The target was low molecular weight protein-tyrosine phosphatase A from Mycobacterium bovis.

Target sequence: MSDPLHVTFVCTGNICRSPMAEKMFAQQLRHRGLGDAVRVTSAGTGNWHVGSCADERAAGVLRAHGYPTDHRAAQVGTEHLAADLLVALDRNHARLLRQLGVEAARVRMLRSFDPRSGTHALDVEDPYYGDHSDFEEVFAVIESALPGLHDWVDERLARNGPS

Starting nanobody, numbered sequentially along the chain: QLQLQESGPGLVKPSETLSLTCTVSGGSVLERKVGWGWIRQPPGKGLEWIGDINHSRSAYYNPSLENRVTISVDTSKNQFSLKLSSVTAADTAVYYCARFDPNGQTPPGIDVRGQGTLVTVSS

This is the structural model for those sequences.
């Protein structure tokens, strides 16, 4: 089985939160030598921004931290719903994915991967109508959660390892 | 109580600029964590998002319209506006101004909307 593990990040517009998570996680995987083993995408539950680049404020934060910024917003479709893991940025995204038929076991909230978050306040707030500091906060929250997501990937790849 | 009211000409000639203003009462265009923007509904079609702008004047536009659209804010009048240049008959629609609140809905929705104003593009 040569298909890569597929992880997709889901938010509402796919111009702020989920593109940041996608670019950060994909780049970190590439630096670990896992770029061919794991496919990373992102999408939005809404269609307002389909075809848009990432929000320039999100792109600015990514760029300042050395991450790629190329992106075109997409709405959640069949390819995303078939992902091995769908990472929801907030509880409404998670509920909508389950309403679309995704098994609960394949839907996780992003902050559930951060052991420092506990069991409450797992939403990543939408920074779209905020200012620069809101975008820096989103970046920090994602950065704090990604190590746990890397652990999840490592566990899955070990199941499919060199046997 | 927050209310939004569209104003502007109901008839615009082809190739000219469509210009609409939204007056905000019972609230402020400087309200943080919300967006102020425009949607339209062409005859017999669904709603189309045009664009929105936040308290810091960052504006975002529908890619299909972005080279023709400007949304701006006049804080002294508590208003925001739409300019859509080079109009054709395809731009005939009911235009609504709206406040967008990402925290109350998924996908983010219009939490307050004006009653709408028909703009016809015709010679």
């Amino acid at each position: 089985m040569s298909d890569p593990l597929h992880v997709t990040f889901v938010c509402t517009g796919n111009i702020c939160r989920s593109p940041m998570a996608e670019k950060m996680f994909a780049q970190q995987l590439r630096h670990r030598g896992l770029g061919d083993a794991v496919r990373v995408t992102s999408a939005g539950t809404g269609n307002w921004h389909v075809g848009s680049c990432a929000d320039e404020r999100a792109a600015g934060v990514l760029r300042a931290h050395g991450y790629p910024t190329d992106h075109r917003a997409a709405q959640v479709g069949t390819e995303h719903l078939a992902a091995d893991l769908l990472v929801a940025l907030d509880r409404n995204h998670a509920r909508l994915l389950r309403q679309l038929g995704v098994e609960a076991a394949r839907v996780r909230m992003l902050r559930s991967f951060d052991p420092r978050s506990g069991t409450h306040a797992l939403d990543v707030e939408d920074p779209y109508y905020g200012d620069h500091s809101d975008f820096e906060e989103v970046f920090a929250v994602i950065e704090s959660a990604l190590p746990g997501l890397h652990d999840w990937v490592d566990e899955r790849l070990a199941r499919n390892g060199p046997s | 109580q927050l209310q939004l009211q569209e104003s502007g000409p109901g008839l615009v000639k082809p190739s000219e600029t469509l210009s609409l203003t939204c007056t905000v009462s019972g609230g402020s265009v400087l309200e943080r964590k919300v967006g102020w923007g425009w949607i339209r509904q062409p005859p017999g079609k669904g709603l189309e998002w045009i664009g929105d702008i936040n308290h810091s004047r960052s504006a975002y536009y529908n890619p299909s319209l972005e080279n023709r659209v400007t949304i701006s804010v006049d804080t002294s009048k508590n208003q925001f506006s739409l300019k859509l240049s080079s109009v054709t008959a395809a731009d005939t629609a009911v235009y609504y101004c709206a406040r967008f609140d990402p925290n109350g809905q998924t996908p983010p929705g219009i939490d307050v909307r004006g009653q709408g104003t028909l703009v016809t593009v015709s010679s």

All structures and outcomes here came from computational prediction, and nothing was measured in a lab.

The first candidate changed the binder's Gly104 to Ala and Pro108 to Leu, both in the CDR3 loop, and scored as poorly as the starting design. Losing a glycine generally restricts a backbone, while losing a proline frees it. Neither design could be placed reliably on the target, so there were no contacts to compare. The start remained the reference, the design on which the next candidate was built.

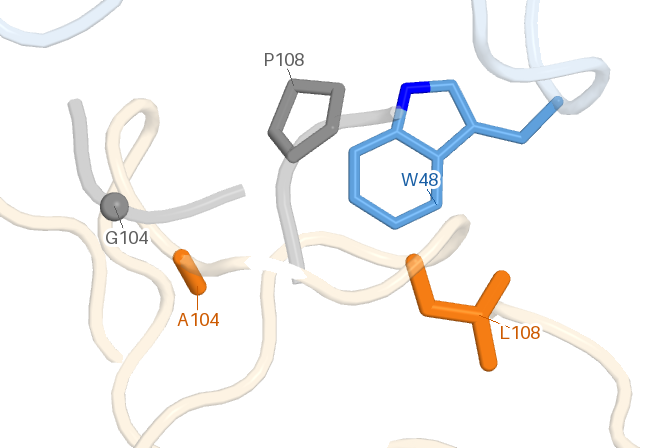
Binder Pro108 to Leu and Gly104 to Ala near target Trp48, with the old binder laid onto the new pose, old side chains in gray, new ones in orange and target residues in blue. Each close-up shows one of several predicted models, with close polar atoms joined by dashes; the description keeps to bonds found in a majority of the models.

Pairing Pro102 to Thr with Pro108 to Leu came out slightly ahead in the prediction. Removing two prolines may have let CDR3 adopt other shapes, but the binding position was still uncertain, and no contact explained the gain. This candidate became the reference.

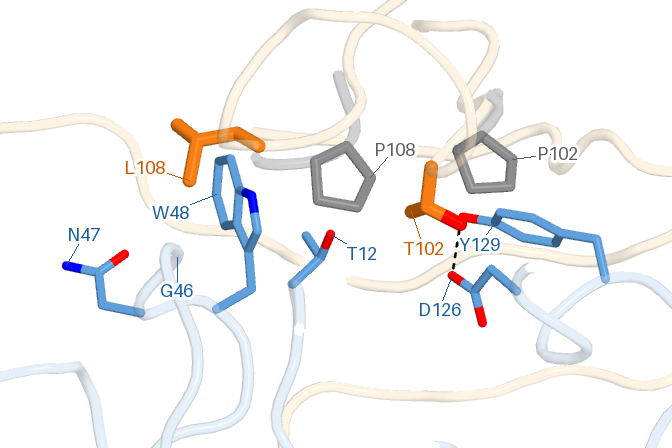
Binder Pro102 to Thr and Pro108 to Leu, with target Thr12, Trp48, Asp126 and Tyr129 among the residues drawn.

Lys33 to Arg in CDR1, together with Phe100 to Leu in CDR3, was predicted to impair binding. The first replacement preserved a positive charge, and the second traded an aromatic ring for a smaller aliphatic group. Without a dependable model of the complex, the loss could not be traced to either, and both were dropped.

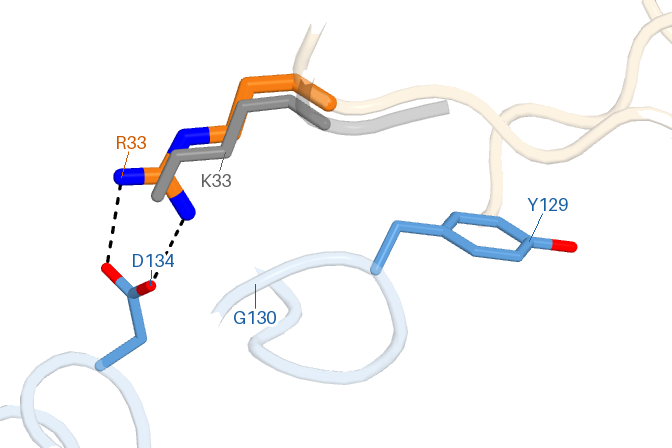
Binder Lys33 to Arg beside target Tyr129, Gly130 and Asp134.

His55 to Trp, in CDR2, scored slightly below the reference. A small polar ring gave way to a larger, more hydrophobic one, but the binder's placement stayed unresolved and offered no explanation. His55 was retained.

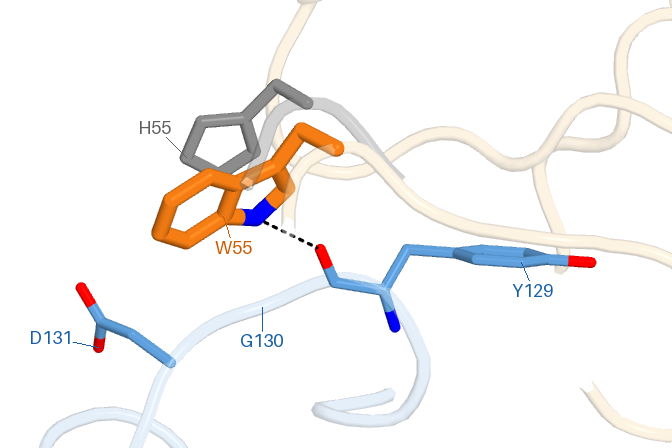
Binder His55 to Trp beside target Tyr129, Gly130 and Asp131.

The next candidate combined Lys33 to Arg, Tyr60 to His, Asn103 to Arg and Gln105 to Gly, and it came out behind in the prediction. CDR3 gained positive charge and flexibility, yet the binder still found no settled position. The four effects could not be separated, and the reference stood.

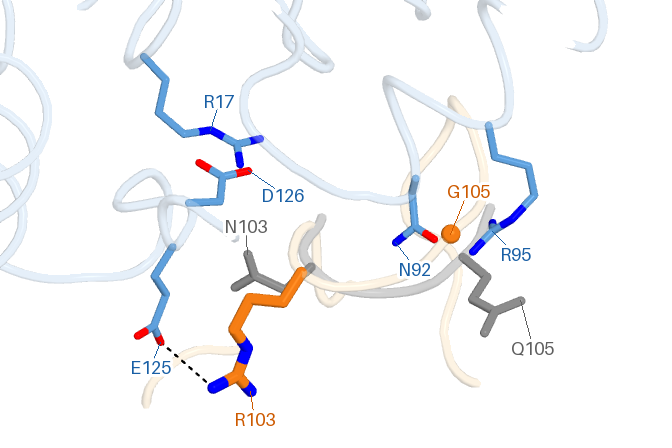
Binder Asn103 to Arg and Gln105 to Gly, with target Arg17, Asn92, Arg95, Glu125 and Asp126.

With Asp52 to Phe and His55 to Val, predicted affinity was lower. Both replacements removed hydrogen-bonding side chains from CDR2, which hinted that this loop needed polar groups, although there were no trustworthy contacts to confirm it. Neither was kept.

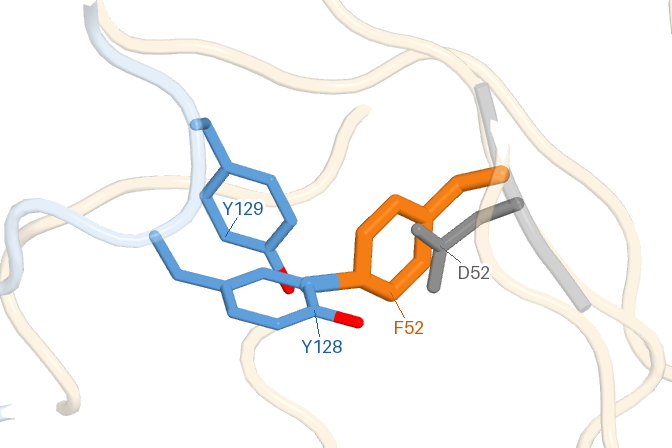
Binder Asp52 to Phe beside target Tyr128 and Tyr129.

A candidate carrying Lys33 to Arg, Ser58 to His, Tyr60 to His and Gly104 to Ala scored far above the reference. Where the placement had been uncertain, there was now a defined interface. The binder's Arg33 formed a salt bridge with target Asp134, and its His58 lay against target Arg57, both partners being in helices. Binder His60 nestled against target His49 and Tyr128 and hydrogen-bonded to target Asp55 and Tyr128. Binder Ala104 made no consistent contact.

Histidine offers both a flat ring and hydrogen-bonding nitrogens, which plausibly suited this mixed aromatic and polar patch. Still, no single replacement could take the credit, and those at positions 33 and 60 had already appeared together in a losing candidate. All four passed into the new reference.

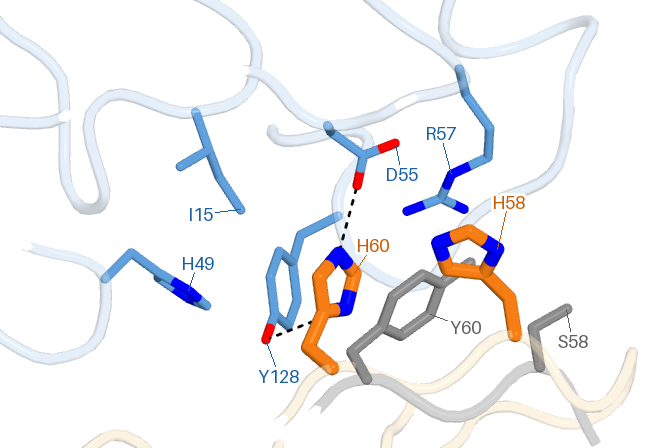
Binder Tyr60 to His and Ser58 to His, with target Ile15, His49, Asp55, Arg57 and Tyr128.

Phe100 to Trp probably came out behind in the prediction. Both rings rested against target Trp48 and Tyr129, but contacts shifted around them. The backbone of binder Ala104 gained a hydrogen bond to target Tyr129, and binder Gln105 reached target Thr12 and Gly13. Meanwhile, target Tyr129 lost its backbone hydrogen bond with binder Asn54 and its packing with binder Thr102. The larger ring may have disturbed better contacts than it created, and Phe100 stayed.

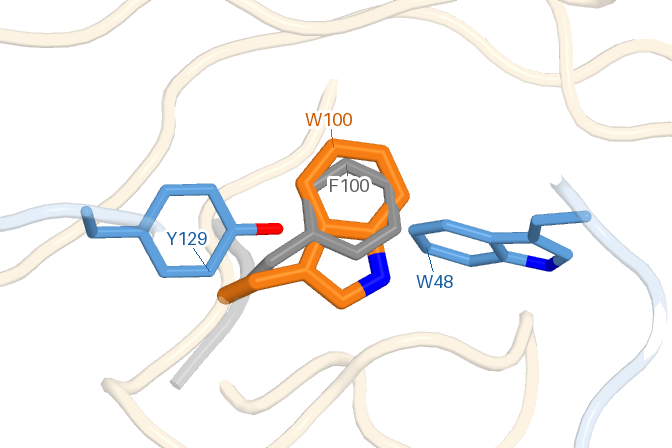
Binder Phe100 to Trp with target Trp48 and Tyr129.

Leu30 to Ser with Phe100 to Leu left predicted affinity about the same. Binder position 30 had no lasting contact in either form. Leu100 kept the packing against target Tyr129 but gave up target Trp48. Elsewhere, binder Thr102 picked up target Tyr128, and binder Asn54 lost its bond to the backbone of target Tyr129. Gains and losses may have balanced, and the reference was unchanged.

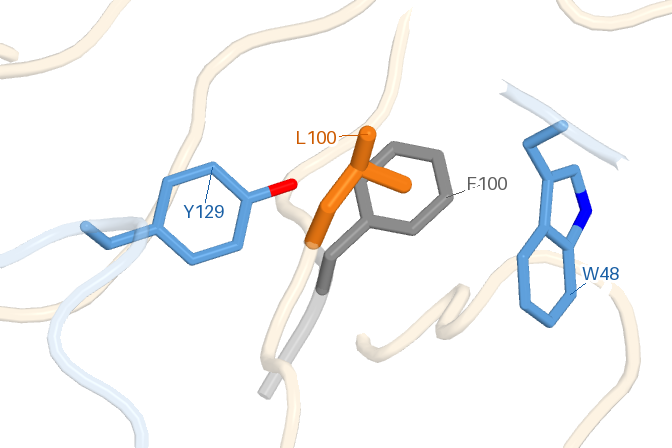
Binder Phe100 to Leu with target Trp48 and Tyr129.

Phe100 to Ile was predicted to impair binding severely. Phenylalanine had sat against target Trp48 and Tyr129, whereas with isoleucine the binder could no longer be placed with confidence. Leucine is the same size and had been tolerated in the preceding pair, so shape was a likelier cause than volume. Isoleucine branches next to the backbone and may have fitted the loop poorly. It was discarded.

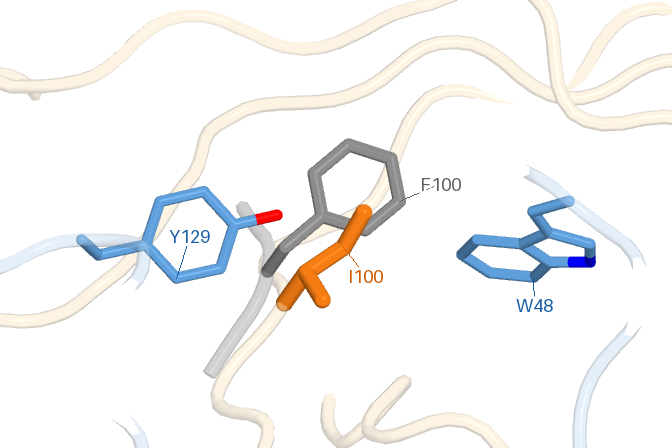
Binder Phe100 to Ile with target Trp48 and Tyr129.

Asn54 to Tyr scored far below the reference. This CDR2 asparagine had touched target Tyr129 and hydrogen-bonded to the target backbone at Tyr129 and Gly130. With tyrosine, the complex lost its defined arrangement. A short amide can approach a loop's backbone closely, and a bulky ring presumably could not reproduce that geometry. Asn54 was kept.

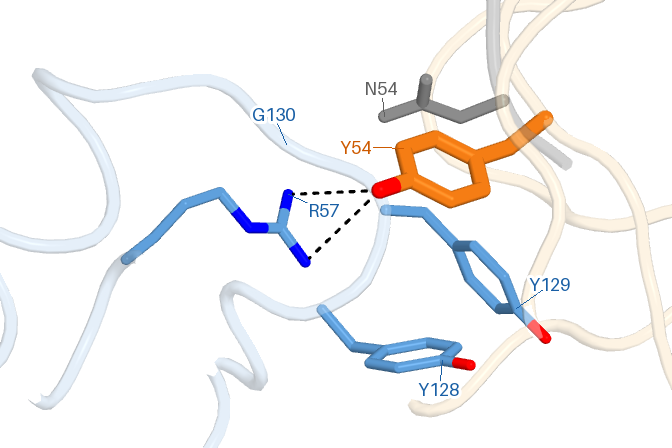
Binder Asn54 to Tyr with target Arg57, Tyr128, Tyr129 and Gly130.

Arg33 to His came out roughly level in the prediction. The salt bridge to target Asp134 disappeared, and histidine only grazed target Tyr129, Gly130 and Asp134. Binder Thr102 and Gln105 gained packing against target Tyr128 and Asn92, respectively. Either these contacts compensated or the bridge had contributed little. The reference retained arginine.

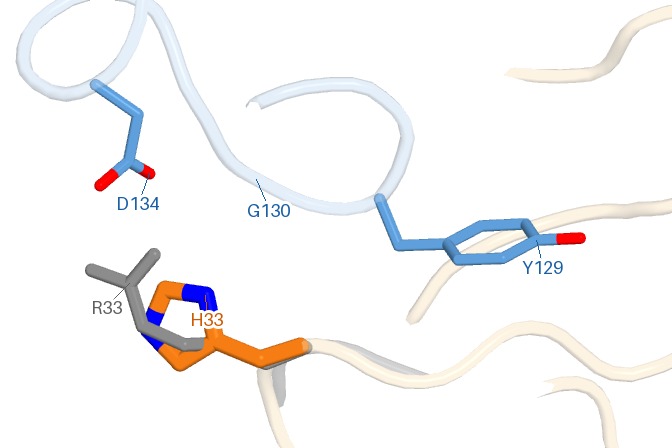
Binder Arg33 to His with target Tyr129, Gly130 and Asp134.

Val34 to Met, in CDR1, was expected to help. Both side chains merely brushed target Tyr129, so direct contact did not explain the gain. A hydrogen bond appeared between binder His58 and target Glu56, suggesting that the longer side chain might have acted indirectly by adjusting the binder's loops. Met34 was carried forward.

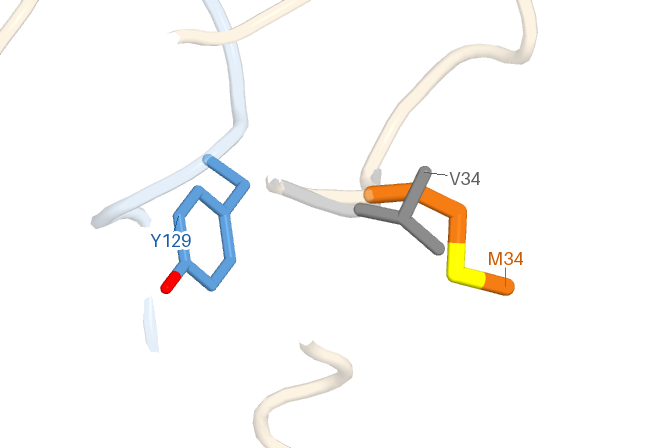
Binder Val34 to Met beside target Tyr129.

Arg33 to Lys, which restored the starting residue, gave higher predicted affinity. Lysine kept the salt bridge to target Asp134, while binder His58 lost its hydrogen bond and packing with target Glu56. These contacts did not account for the improvement, but they indicated that neither the arginine nor that hydrogen bond was essential here. This candidate became the reference.

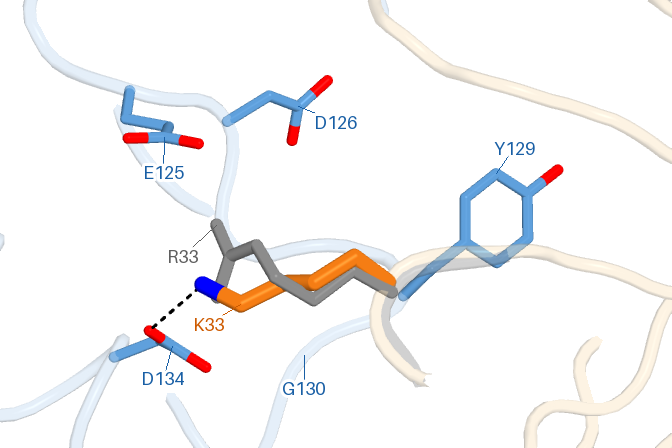
Binder Arg33 to Lys with target Glu125, Asp126, Tyr129, Gly130 and Asp134.

Leu108 to Phe scored about level with the reference. Either side chain leaned against target Trp48, so an aromatic ring brought no evident advantage. Binder Lys33 also switched its salt bridge from target Asp134 to target Glu125, exchanging one acidic partner for another. Leu108 remained.

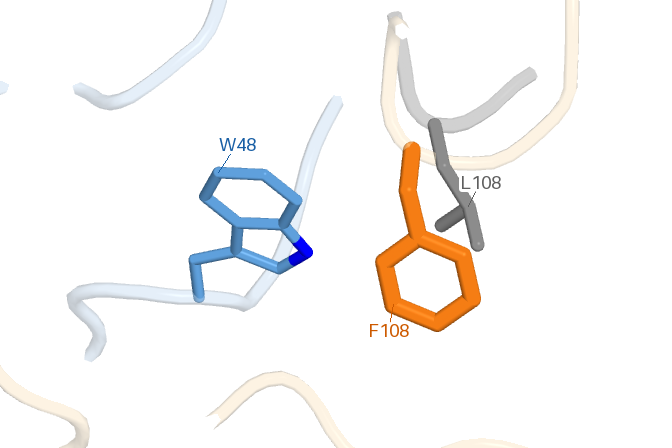
Binder Leu108 to Phe beside target Trp48.

The best design overall was the one produced by Arg33 to Lys. It differed from the start by Val34 to Met, Ser58 to His, Tyr60 to His, Pro102 to Thr, Gly104 to Ala and Pro108 to Leu. It came out far ahead of the start in the prediction, with a moderately confident interface.

Final sequence: QLQLQESGPGLVKPSETLSLTCTVSGGSVLERKMGWGWIRQPPGKGLEWIGDINHSRHAHYNPSLENRVTISVDTSKNQFSLKLSSVTAADTAVYYCARFDTNAQTPLGIDVRGQGTLVTVSS

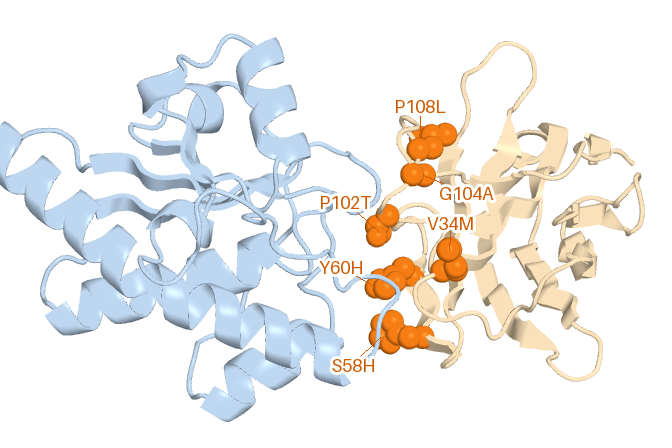
The whole final complex, with the target in pale blue, the binder in pale orange and the side chains that differ from the start as orange spheres.

The predictions favored a binder that met the target loop from Tyr128 to Asp131 with compact polar side chains. Binder Asp52 hydrogen-bonded to both of that loop's tyrosines, binder Asn54 to its backbone, and binder His55 to its Asp131. The binder's histidines at 58 and 60, favored as part of a group, extended the interface to target Arg57, His49 and Asp55.

Around target Trp48 and Tyr129, the predictions favored hydrophobic packing, with Phe at binder position 100 and either Leu or Phe at 108. The binder's framework Trp49 and Pro63 covered target His49, and its Thr102 met target Asp126 and Tyr129. In CDR1, binder Arg32 and Lys33 paired with target Asp131 and Asp134, with Lys preferred over Arg at 33 and Met over Val at 34. The clearest things to avoid were a bulky ring in place of binder Asn54 and isoleucine at 100. Weaker evidence argued against tryptophan at 100 and against hydrophobic replacements at 52 and 55.